User: The target is ferrous iron transport protein A from Eubacteriales.

Target sequence: MKENLHATKKANALCDLKKGQFGCVNGLDSSEGMNRRLQDIGLIEGTTVECVQLSPGGELAAYLVRGAVMALRTEDAAKVYINKM

Starting antibody Fv, numbered sequentially along each chain: VH: DVQLQESGPSLVKPSQTLSLTCSVTGDSITSNAWSWIRKFPGNRLEYMGFVFNSKHKFYNPSLKSRISITRDTSKNQYYLDLNSVTTEDTATYYCANKPLEYWGQGTLVTVSA VL: DIVLTQSPATLSVTPGNSVSLSCRASQSLFILLHWYQQKSHESPRLLIKYISELESGIPSRFSGSGSGTDFTLSINSVETEDFGMYFCQQRMTELTTFGGGTKLEIK

Co-folded model of the target and the binder:
């Protein structure tokens, strides 16, 4: 979670999308492992993503990214910042 | 409830620019991405594109050199401009949100000399 | 572009009977296949999302099924308000495409 100057704003993350919601990637956690994985699945700034499925336990979700469906763990999706669409 | 309403001319001459407005009520235009869709005579639907903001838009490649979708947040409106129209652009034009859950009523635009 | 082929083009049915409408995709869609209804002089209305999820407010006589490239919209016991056009839609790519539609009409 990023601190906001006014303490009333918070960044939305990919894991905040419910099924059927869209987001536009606007920032990434730059850890080496995360960056490599994000590049492999096409999660780069400006990319439109859709949450297409949530696991029953909430530990995984499936996302449509550039015409491919990818599953991400919640902890990984939490490191992808988005603007909700 | 979110409501969308198309407005603009019903008749446009070939080679001119077709310009339409979608007025959105019940939500802020900045809260969503917004689409244009058209239906040709014969019931063929074609997705035209969407606008989210100035950096994040999508245009159907078949229209890319002719289409522009823009928005005005102060008026809570977004716009379609389609350049250099021909009679093949005659269609009913719809505005909708990006997931195509809420649609305007549609406006028929005829392109004719 | 992903092509969606709907059949039949026209389906005549007596109210009370059940029907099935077909949509076939040129490539696998996973679950990214949706259905719309459009009645005369109305805009399209979303009926079903992700193959089988009924949109809020849609009667339970509508259902969707299928997988891969072959999908079906079913209407159990057709009512008079169901007549009109039905379109399938894919959202696998940013260029969403629609089928050519099936006209459901009174027999």
């Amino acid at each position: 979670m990023k601190e906001n100057l006014h303490a009333t704003k918070k960044a939305n993350a990919l894991c905040d999308l419910k099924k059927g919601q869209f987001g536009c990637v606007n920032g990434l956690d730059s850890s080496e492992g995360m960056n490599r994985r994000l590049q492999d699945i096409g999660l780069i700034e400006g990319t439109t993503v859709e949450c297409v499925q949530l696991s029953p336990g909430g530990e995984l979700a499936a996302y449509l990214v550039r015409g491919a469906v990818m599953a991400l763990r919640t902890e990984d999706a939490a490191k992808v910042y988005i603007n909700k669409m | 409830d979110v409501q969308l309403q198309e407005s603009g001319p019903s008749l446009v001459k070939p080679s001119q620019t077709l310009s339409l407005t979608c007025s959105v009520t019940g939500d802020s235009i900045t809260s969503n991405a917004w689409s244009w869709i058209r239906k040709f005579p014969g019931n063929r639907l074609e997705y035209m594109g969407f606008v989210f903001n100035s950096k994040h838009k999508f245009y159907n490649p078949s229209l890319k050199s002719r289409i522009s979708i823009t928005r005005d947040t102060s008026k809570n409106q977004y716009y379609l401009d389609l350049n250099s129209v021909t009679t093949e652009d005659t269609a009913t034009y719809y505005c909708a949100n990006k997931p195509l859950e809420y649609w305007g009523q549609g406006t028929l635009v005829t392109v004719s000399a | 572009d992903i092509v969606l082929t709907q059949s039949p083009a026209t389906l005549s049915v007596t109210p009370g009977n059940s029907v099935s409408l077909s949509c076939r995709a040129s490539q696998s869609l996973f679950i990214l296949l949706h259905w719309y209804q459009q009645k005369s002089h109305e805009s399209p209305r979303l009926l079903i999302k992700y193959i089988s999820e009924l949109e809020s407010g849609i009667p339970s006589r509508f259902s969707g099924s299928g997988s891969g490239t072959d999908f079906t919209l079913s209407i159990n016991s057709v009512e008079t308000e169901d007549f009109g056009m039905y379109f399938c839609q894919q959202r696998m790519t940013e260029l969403t495409t629609f089928g050519g539609g099936t006209k459901l009409e009174i027999k």

Advisor: All structures and binding effects here are predicted rather than measured, and they may be mistaken.

User: Is the heavy-chain A33T + light-chain R91L variant a stronger or weaker binder than the starting design?

Advisor: Much weaker, by prediction. Heavy-chain A33 rests against target M85, and light-chain R91 forms a salt bridge with target E50. Threonine adds polar bulk and leucine removes the positive charge, but the variant cannot be placed reliably on the target, and neither substitution can be blamed alone. The starting design remains the reference, the best so far, on which each trial builds.

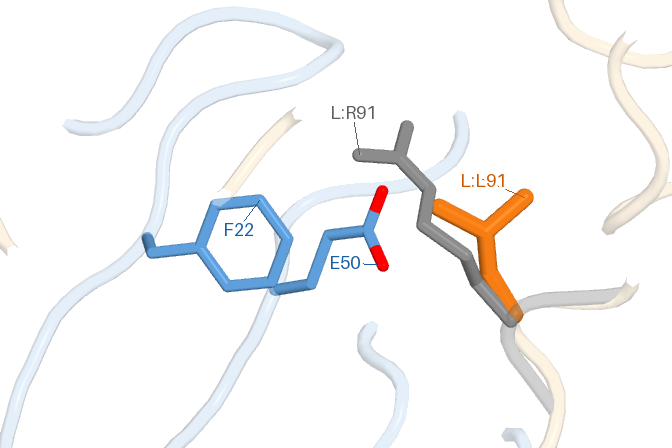
Light-chain R91L is overlaid on the reference pose, with the old side chain gray, the new one orange, and target F22 and E50 blue. These views use one predicted model apiece and draw its polar contacts as dashes; the description keeps to bonds found in a majority of the models.

User: Is light-chain Y50R favourable or unfavourable for binding?

Advisor: Strongly unfavourable in the prediction. The tyrosine lies against target K19, G20 and V52, and hydrogen-bonds to target E50 and the G20 backbone. Arginine could in principle pair with E50, yet no dependable binding mode emerges. A flexible, charged chain is probably a poor replacement for the flat ring and its hydroxyl.

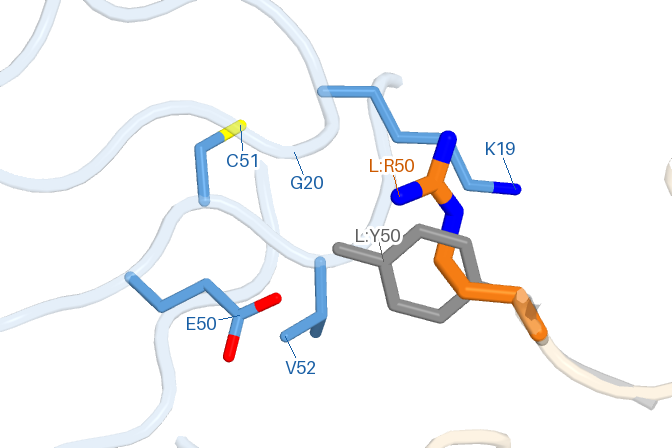
Light-chain Y50R is overlaid on the reference pose beside target K19, G20, E50 and V52.

User: How would heavy-chain F50Y change engagement with the target?

Advisor: It leaves predicted engagement about unchanged. Either ring sits against target M85, and the added hydroxyl hydrogen-bonds to target T48. That bond may only repay the cost of taking the hydroxyl out of water. The reference keeps phenylalanine.

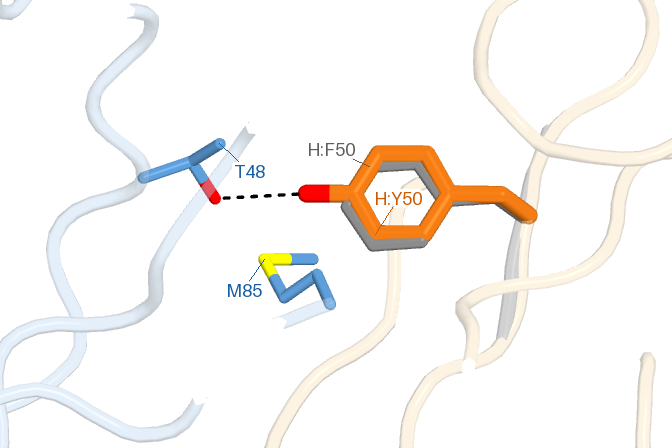
Heavy-chain F50Y is shown with target T48 and M85.

User: Would light-chain F30V be worth keeping?

Advisor: No, predicted binding declines sharply. The phenylalanine makes a hydrophobic contact with target V69, whereas the valine variant has no trustworthy placement. Valine is also nonpolar, but it may be too short to cover this patch.

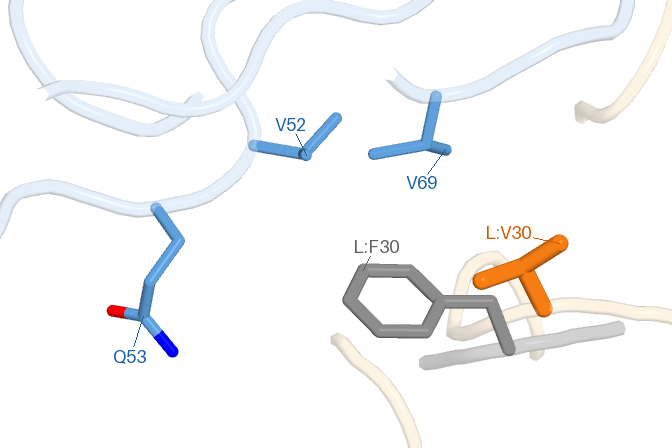
Light-chain F30V is shown with target V52, Q53 and V69.

User: Does light-chain Y50V make a stronger or weaker binder than the reference?

Advisor: A far weaker one is predicted. Valine cannot reproduce tyrosine's hydrogen bonds to target E50 and the G20 backbone, and it offers less surface to target K19 and V52. Those losses are a likely cause, although the variant's own contacts are uncertain.

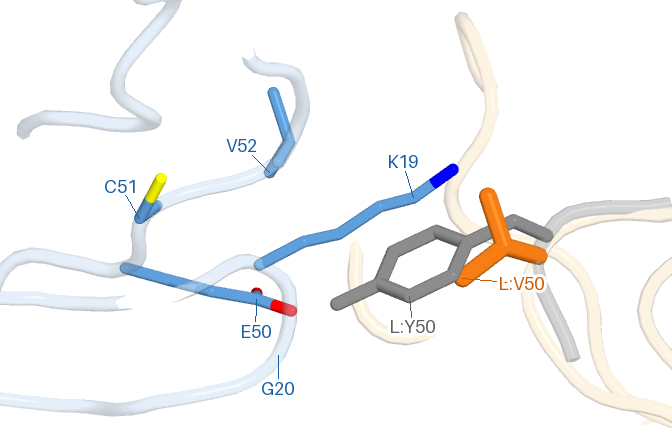
Light-chain Y50V is superimposed on the reference pose near target K19, G20, E50 and V52.

User: State whether light-chain Y50T is favourable or unfavourable.

Advisor: It is computed to be very unfavourable, again without a settled position on the target. Threonine has a hydroxyl, but holds it much closer to the backbone than tyrosine does, presumably out of reach of target G20 and E50. Sharing a functional group does not mean delivering it to the same place.

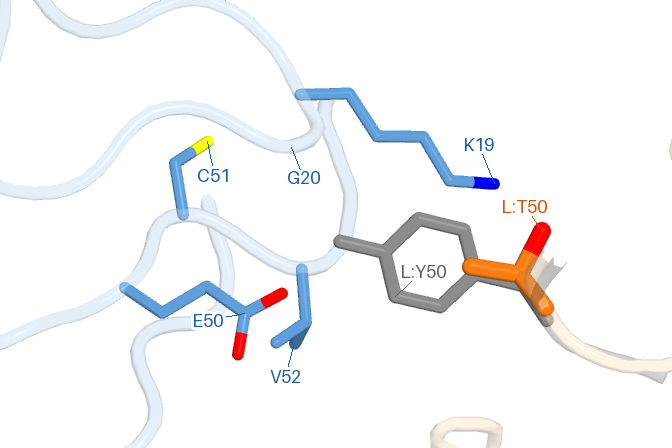
Light-chain Y50T is laid onto the reference pose with target K19, G20, E50 and V52.

User: What does heavy-chain N32M do to engagement?

Advisor: Predicted engagement stays about level. The asparagine, in the first heavy-chain loop, only grazes target M85. Methionine makes fuller contact there, and neighbouring heavy-chain A33 gains a backbone-to-backbone hydrogen bond with M85. The contacts do not explain why this brings no benefit, and the substitution is not carried forward.

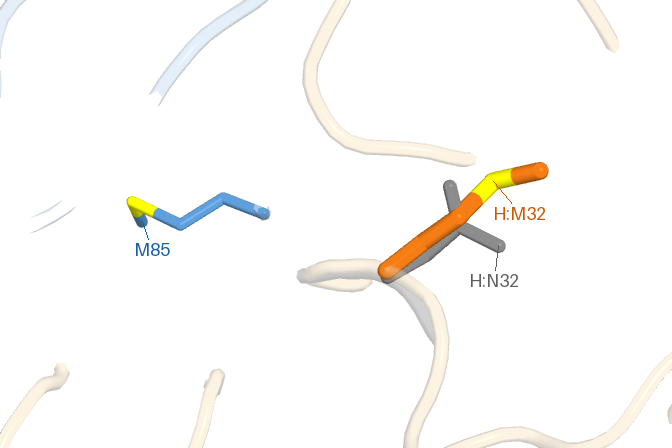
Heavy-chain N32M is shown beside target M85.

User: If heavy-chain H56N + light-chain M92L were adopted, would it be worth keeping?

Advisor: Yes, predicted binding improves, and this becomes the reference. Heavy-chain H56 lies against target C24 and G46. Asparagine keeps the C24 contact and hydrogen-bonds to target T48 and the G46 backbone. Light-chain M92 presses on target L64, while leucine only brushes L64 and G67. The small amide's fit to these polar groups is a plausible source of the gain, but the trial does not separate the substitutions.

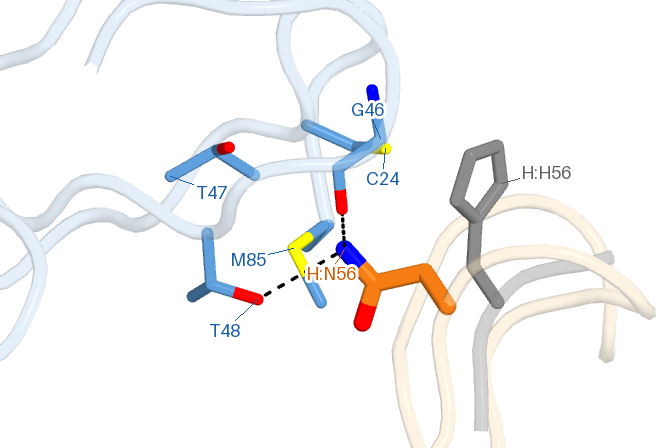
Heavy-chain H56N is shown with target C24, G46 and T48.

User: Is the light-chain L32S + Y50H variant stronger or weaker than this reference?

Advisor: Weaker, as modelled, so it is set aside. Light-chain L32 contacts target V52 and L64, which the small, polar serine hardly reaches. Histidine retains tyrosine's contact with target K19 and a hydrogen bond to target E50, but loses the G20 and V52 interactions. Light-chain F30 and I31 pick up contact with target V52, apparently without making up the difference. Either substitution could be responsible.

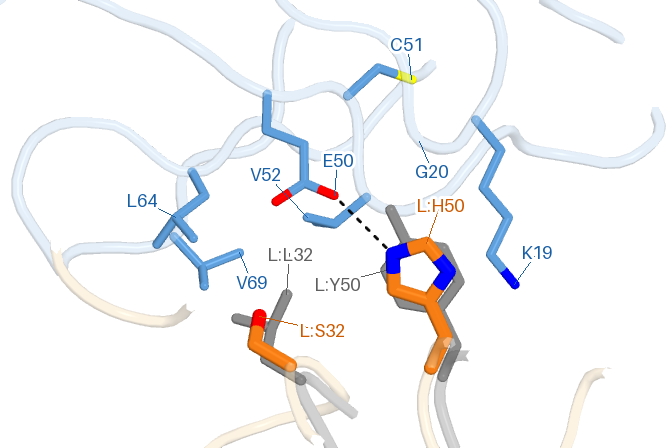
Light-chain L32S + Y50H is shown with target K19, G20, E50, V52 and L64.

User: Is heavy-chain F52Y + light-chain E53Y favourable or unfavourable?

Advisor: Highly unfavourable, according to the prediction. Heavy-chain F52 nestles against target C24, N83 and M85, and light-chain E53 forms a salt bridge with target K19. An added hydroxyl might crowd the first site, and tyrosine removes the negative charge at the second. With both changed and no credible bound arrangement, their shares of the loss are unknown.

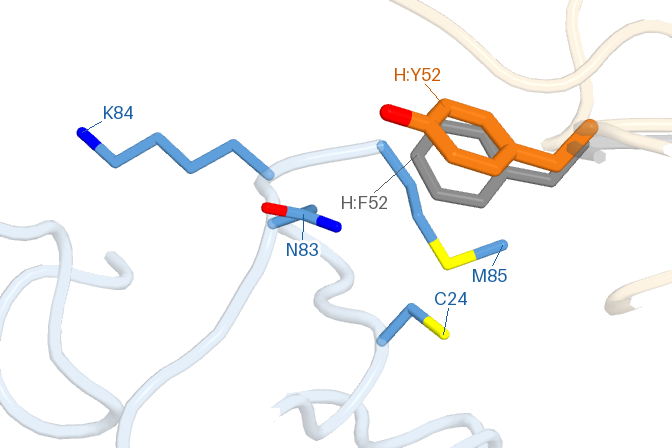
Heavy-chain F52Y is overlaid on the reference pose among target C24, N83, K84 and M85.

User: How would heavy-chain S31D affect engagement?

Advisor: It is expected to leave engagement much the same. Serine and aspartate both just skim target K84 and M85. A negative charge near lysine might seem useful, but no salt bridge appears, perhaps because this edge position is mostly surrounded by water. Serine stays.

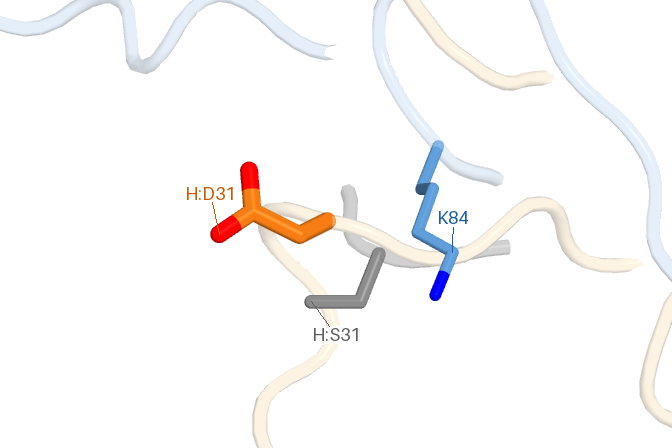
Heavy-chain S31D is shown near target K84.

User: Is light-chain Y50L worth adopting?

Advisor: No, computed binding falls steeply, and the variant's position is unresolved. Leucine offers more hydrophobic bulk than valine, but its side chain is not flat and cannot hydrogen-bond to target G20 or E50. Together with the other replacements, this suggests that the site needs tyrosine's combination of shape, reach and polarity.

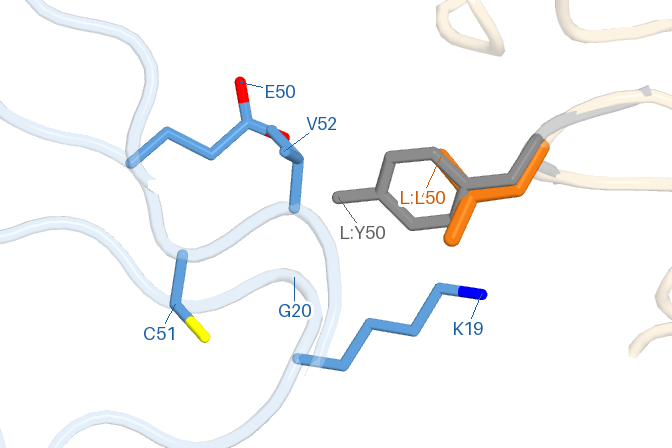
Light-chain Y50L is superimposed on the reference pose beside target K19, G20, E50 and V52.

User: Does heavy-chain P99A give a stronger or weaker binder?

Advisor: Stronger, by prediction, and it joins the reference. The proline, in the third heavy-chain loop, sits against target F22, which alanine only lightly meets. However, light-chain R91 now contacts F22, and light-chain I31 contacts target V52. Removing the rigid proline ring may let the light chain settle more closely, trading local contact for a better fit elsewhere.

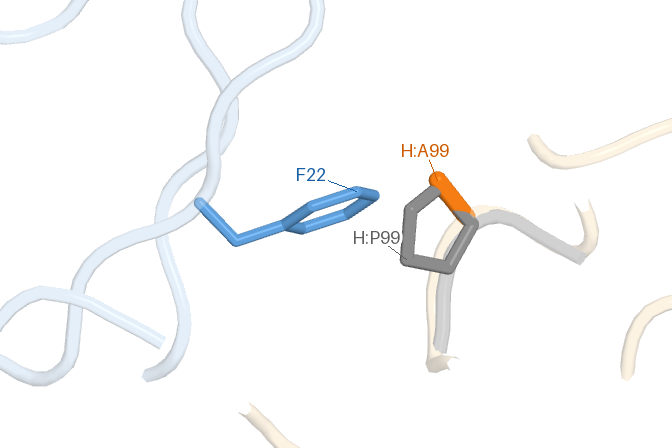
Heavy-chain P99A is shown with target F22.

User: Would light-chain L32P be favourable or unfavourable?

Advisor: Unfavourable in the prediction, so leucine stays. Its contact with target L64 dwindles with proline. Light-chain Y50 gains contact with target E50, and light-chain L92 settles against target G67 with a hydrogen bond between their backbones. These additions seem not to offset the reduced hydrophobic cover, and proline may also strain the loop.

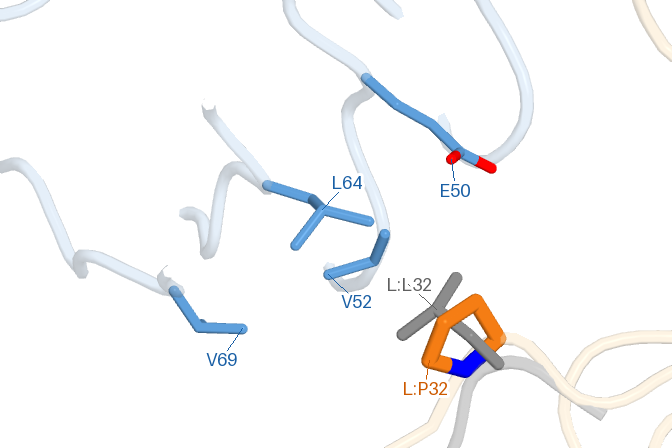
Light-chain L32P is shown with target E50, V52, L64 and V69.

User: How does heavy-chain K98L + light-chain R91W change engagement?

Advisor: It greatly weakens predicted engagement. In the reference, heavy-chain K98 lies along target F22 and M85, while light-chain R91 contacts F22 and pairs with target E50. Both long, flexible, positive side chains give way to differently shaped nonpolar ones, and no reliable complex results. Shape or charge at either position could be the cause.

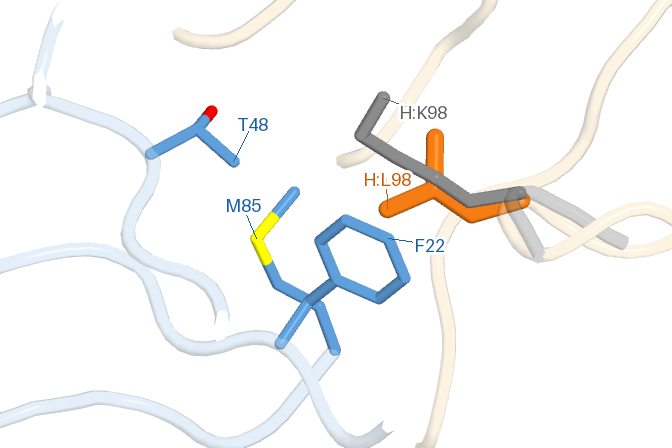
Heavy-chain K98L is laid onto the reference pose near target F22, T48 and M85.

User: Would heavy-chain N32L + light-chain L32S be worth keeping?

Advisor: No, modelled binding declines. Heavy-chain position 32 contacts target M85 before and after, while the light-chain serine nearly loses touch with target L64. Light-chain L92 gains contact with L64 and light-chain Y50 gains a hydrogen bond to the target G20 backbone, but heavy-chain K55 loses a salt bridge with target E45. The result fits the other trials that remove light-chain L32, though it does not isolate that substitution.

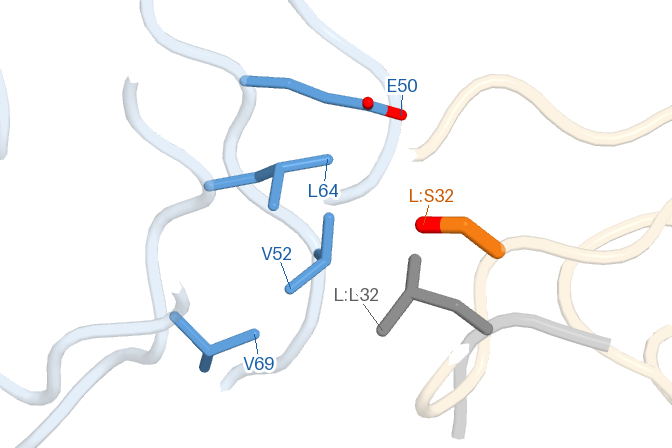
Light-chain L32S is shown with target E50, V52, L64 and V69.

User: Is the light-chain T96W variant stronger or weaker than the reference?

Advisor: It is predicted to be stronger and becomes the reference. The threonine, in the third light-chain loop, has no lasting target contact, whereas tryptophan's large ring reaches target F22. Light-chain R91 loses both its F22 contact and its salt bridge with target E50. Aromatic packing appears to outweigh those losses, so that salt bridge is not essential in this setting.

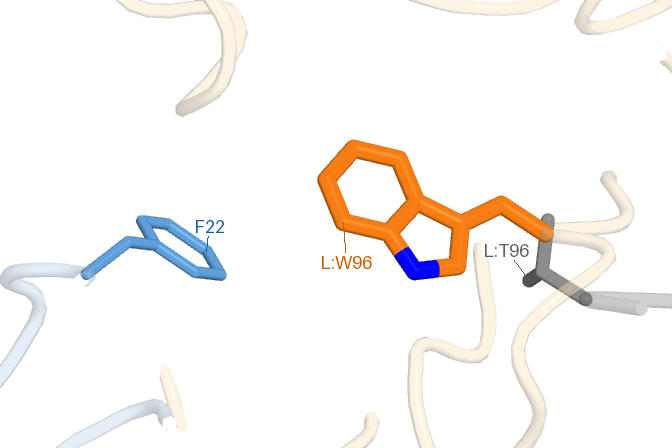
Light-chain T96W is shown beside target F22.

User: Which design is best overall?

Advisor: The one carrying heavy-chain H56N + P99A and light-chain M92L + T96W. It is predicted to bind far better than the starting design, and its interface is modelled with confidence.

Its sequence is: VH: DVQLQESGPSLVKPSQTLSLTCSVTGDSITSNAWSWIRKFPGNRLEYMGFVFNSKNKFYNPSLKSRISITRDTSKNQYYLDLNSVTTEDTATYYCANKALEYWGQGTLVTVSA VL: DIVLTQSPATLSVTPGNSVSLSCRASQSLFILLHWYQQKSHESPRLLIKYISELESGIPSRFSGSGSGTDFTLSINSVETEDFGMYFCQQRLTELWTFGGGTKLEIK

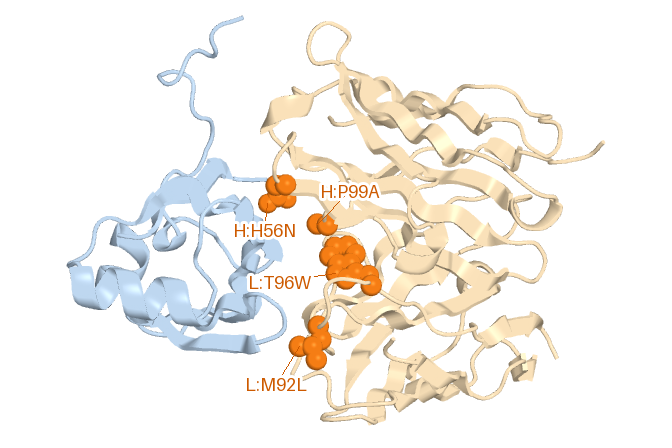
The whole final complex is shown with the target pale blue, the binder pale orange, and side chains that differ from the start as orange spheres.

User: What does this target want from a binder?

Advisor: The predictions favour hydrophobic cover combined with well-placed hydrogen bonds. The clearest preference is for light-chain Y50, which lies against target K19, G20 and V52 and bonds to G20 and E50. Sizeable nonpolar side chains suit the nearby patch, with light-chain F30 on target V69 and light-chain L32 on target L64. Target F22 is best served by aromatic light-chain W96 and long heavy-chain K98, with a small alanine at heavy-chain position 99.

Heavy-chain N32, A33, F50 and F52 gather around target M85. The amide of heavy-chain N56 bonds to target G46 and T48, though its predicted benefit is seen only together with light-chain L92. Acidic light-chain E53 complements target K19.

The predictions argue against replacing light-chain Y50 or shrinking light-chain F30 or L32. They also suggest caution at heavy-chain A33, F52 and K98 and light-chain E53 and R91, where the evidence comes only from paired substitutions. An extra hydroxyl at heavy-chain position 50, methionine at 32 or negative charge at 31 brings no clear predicted gain.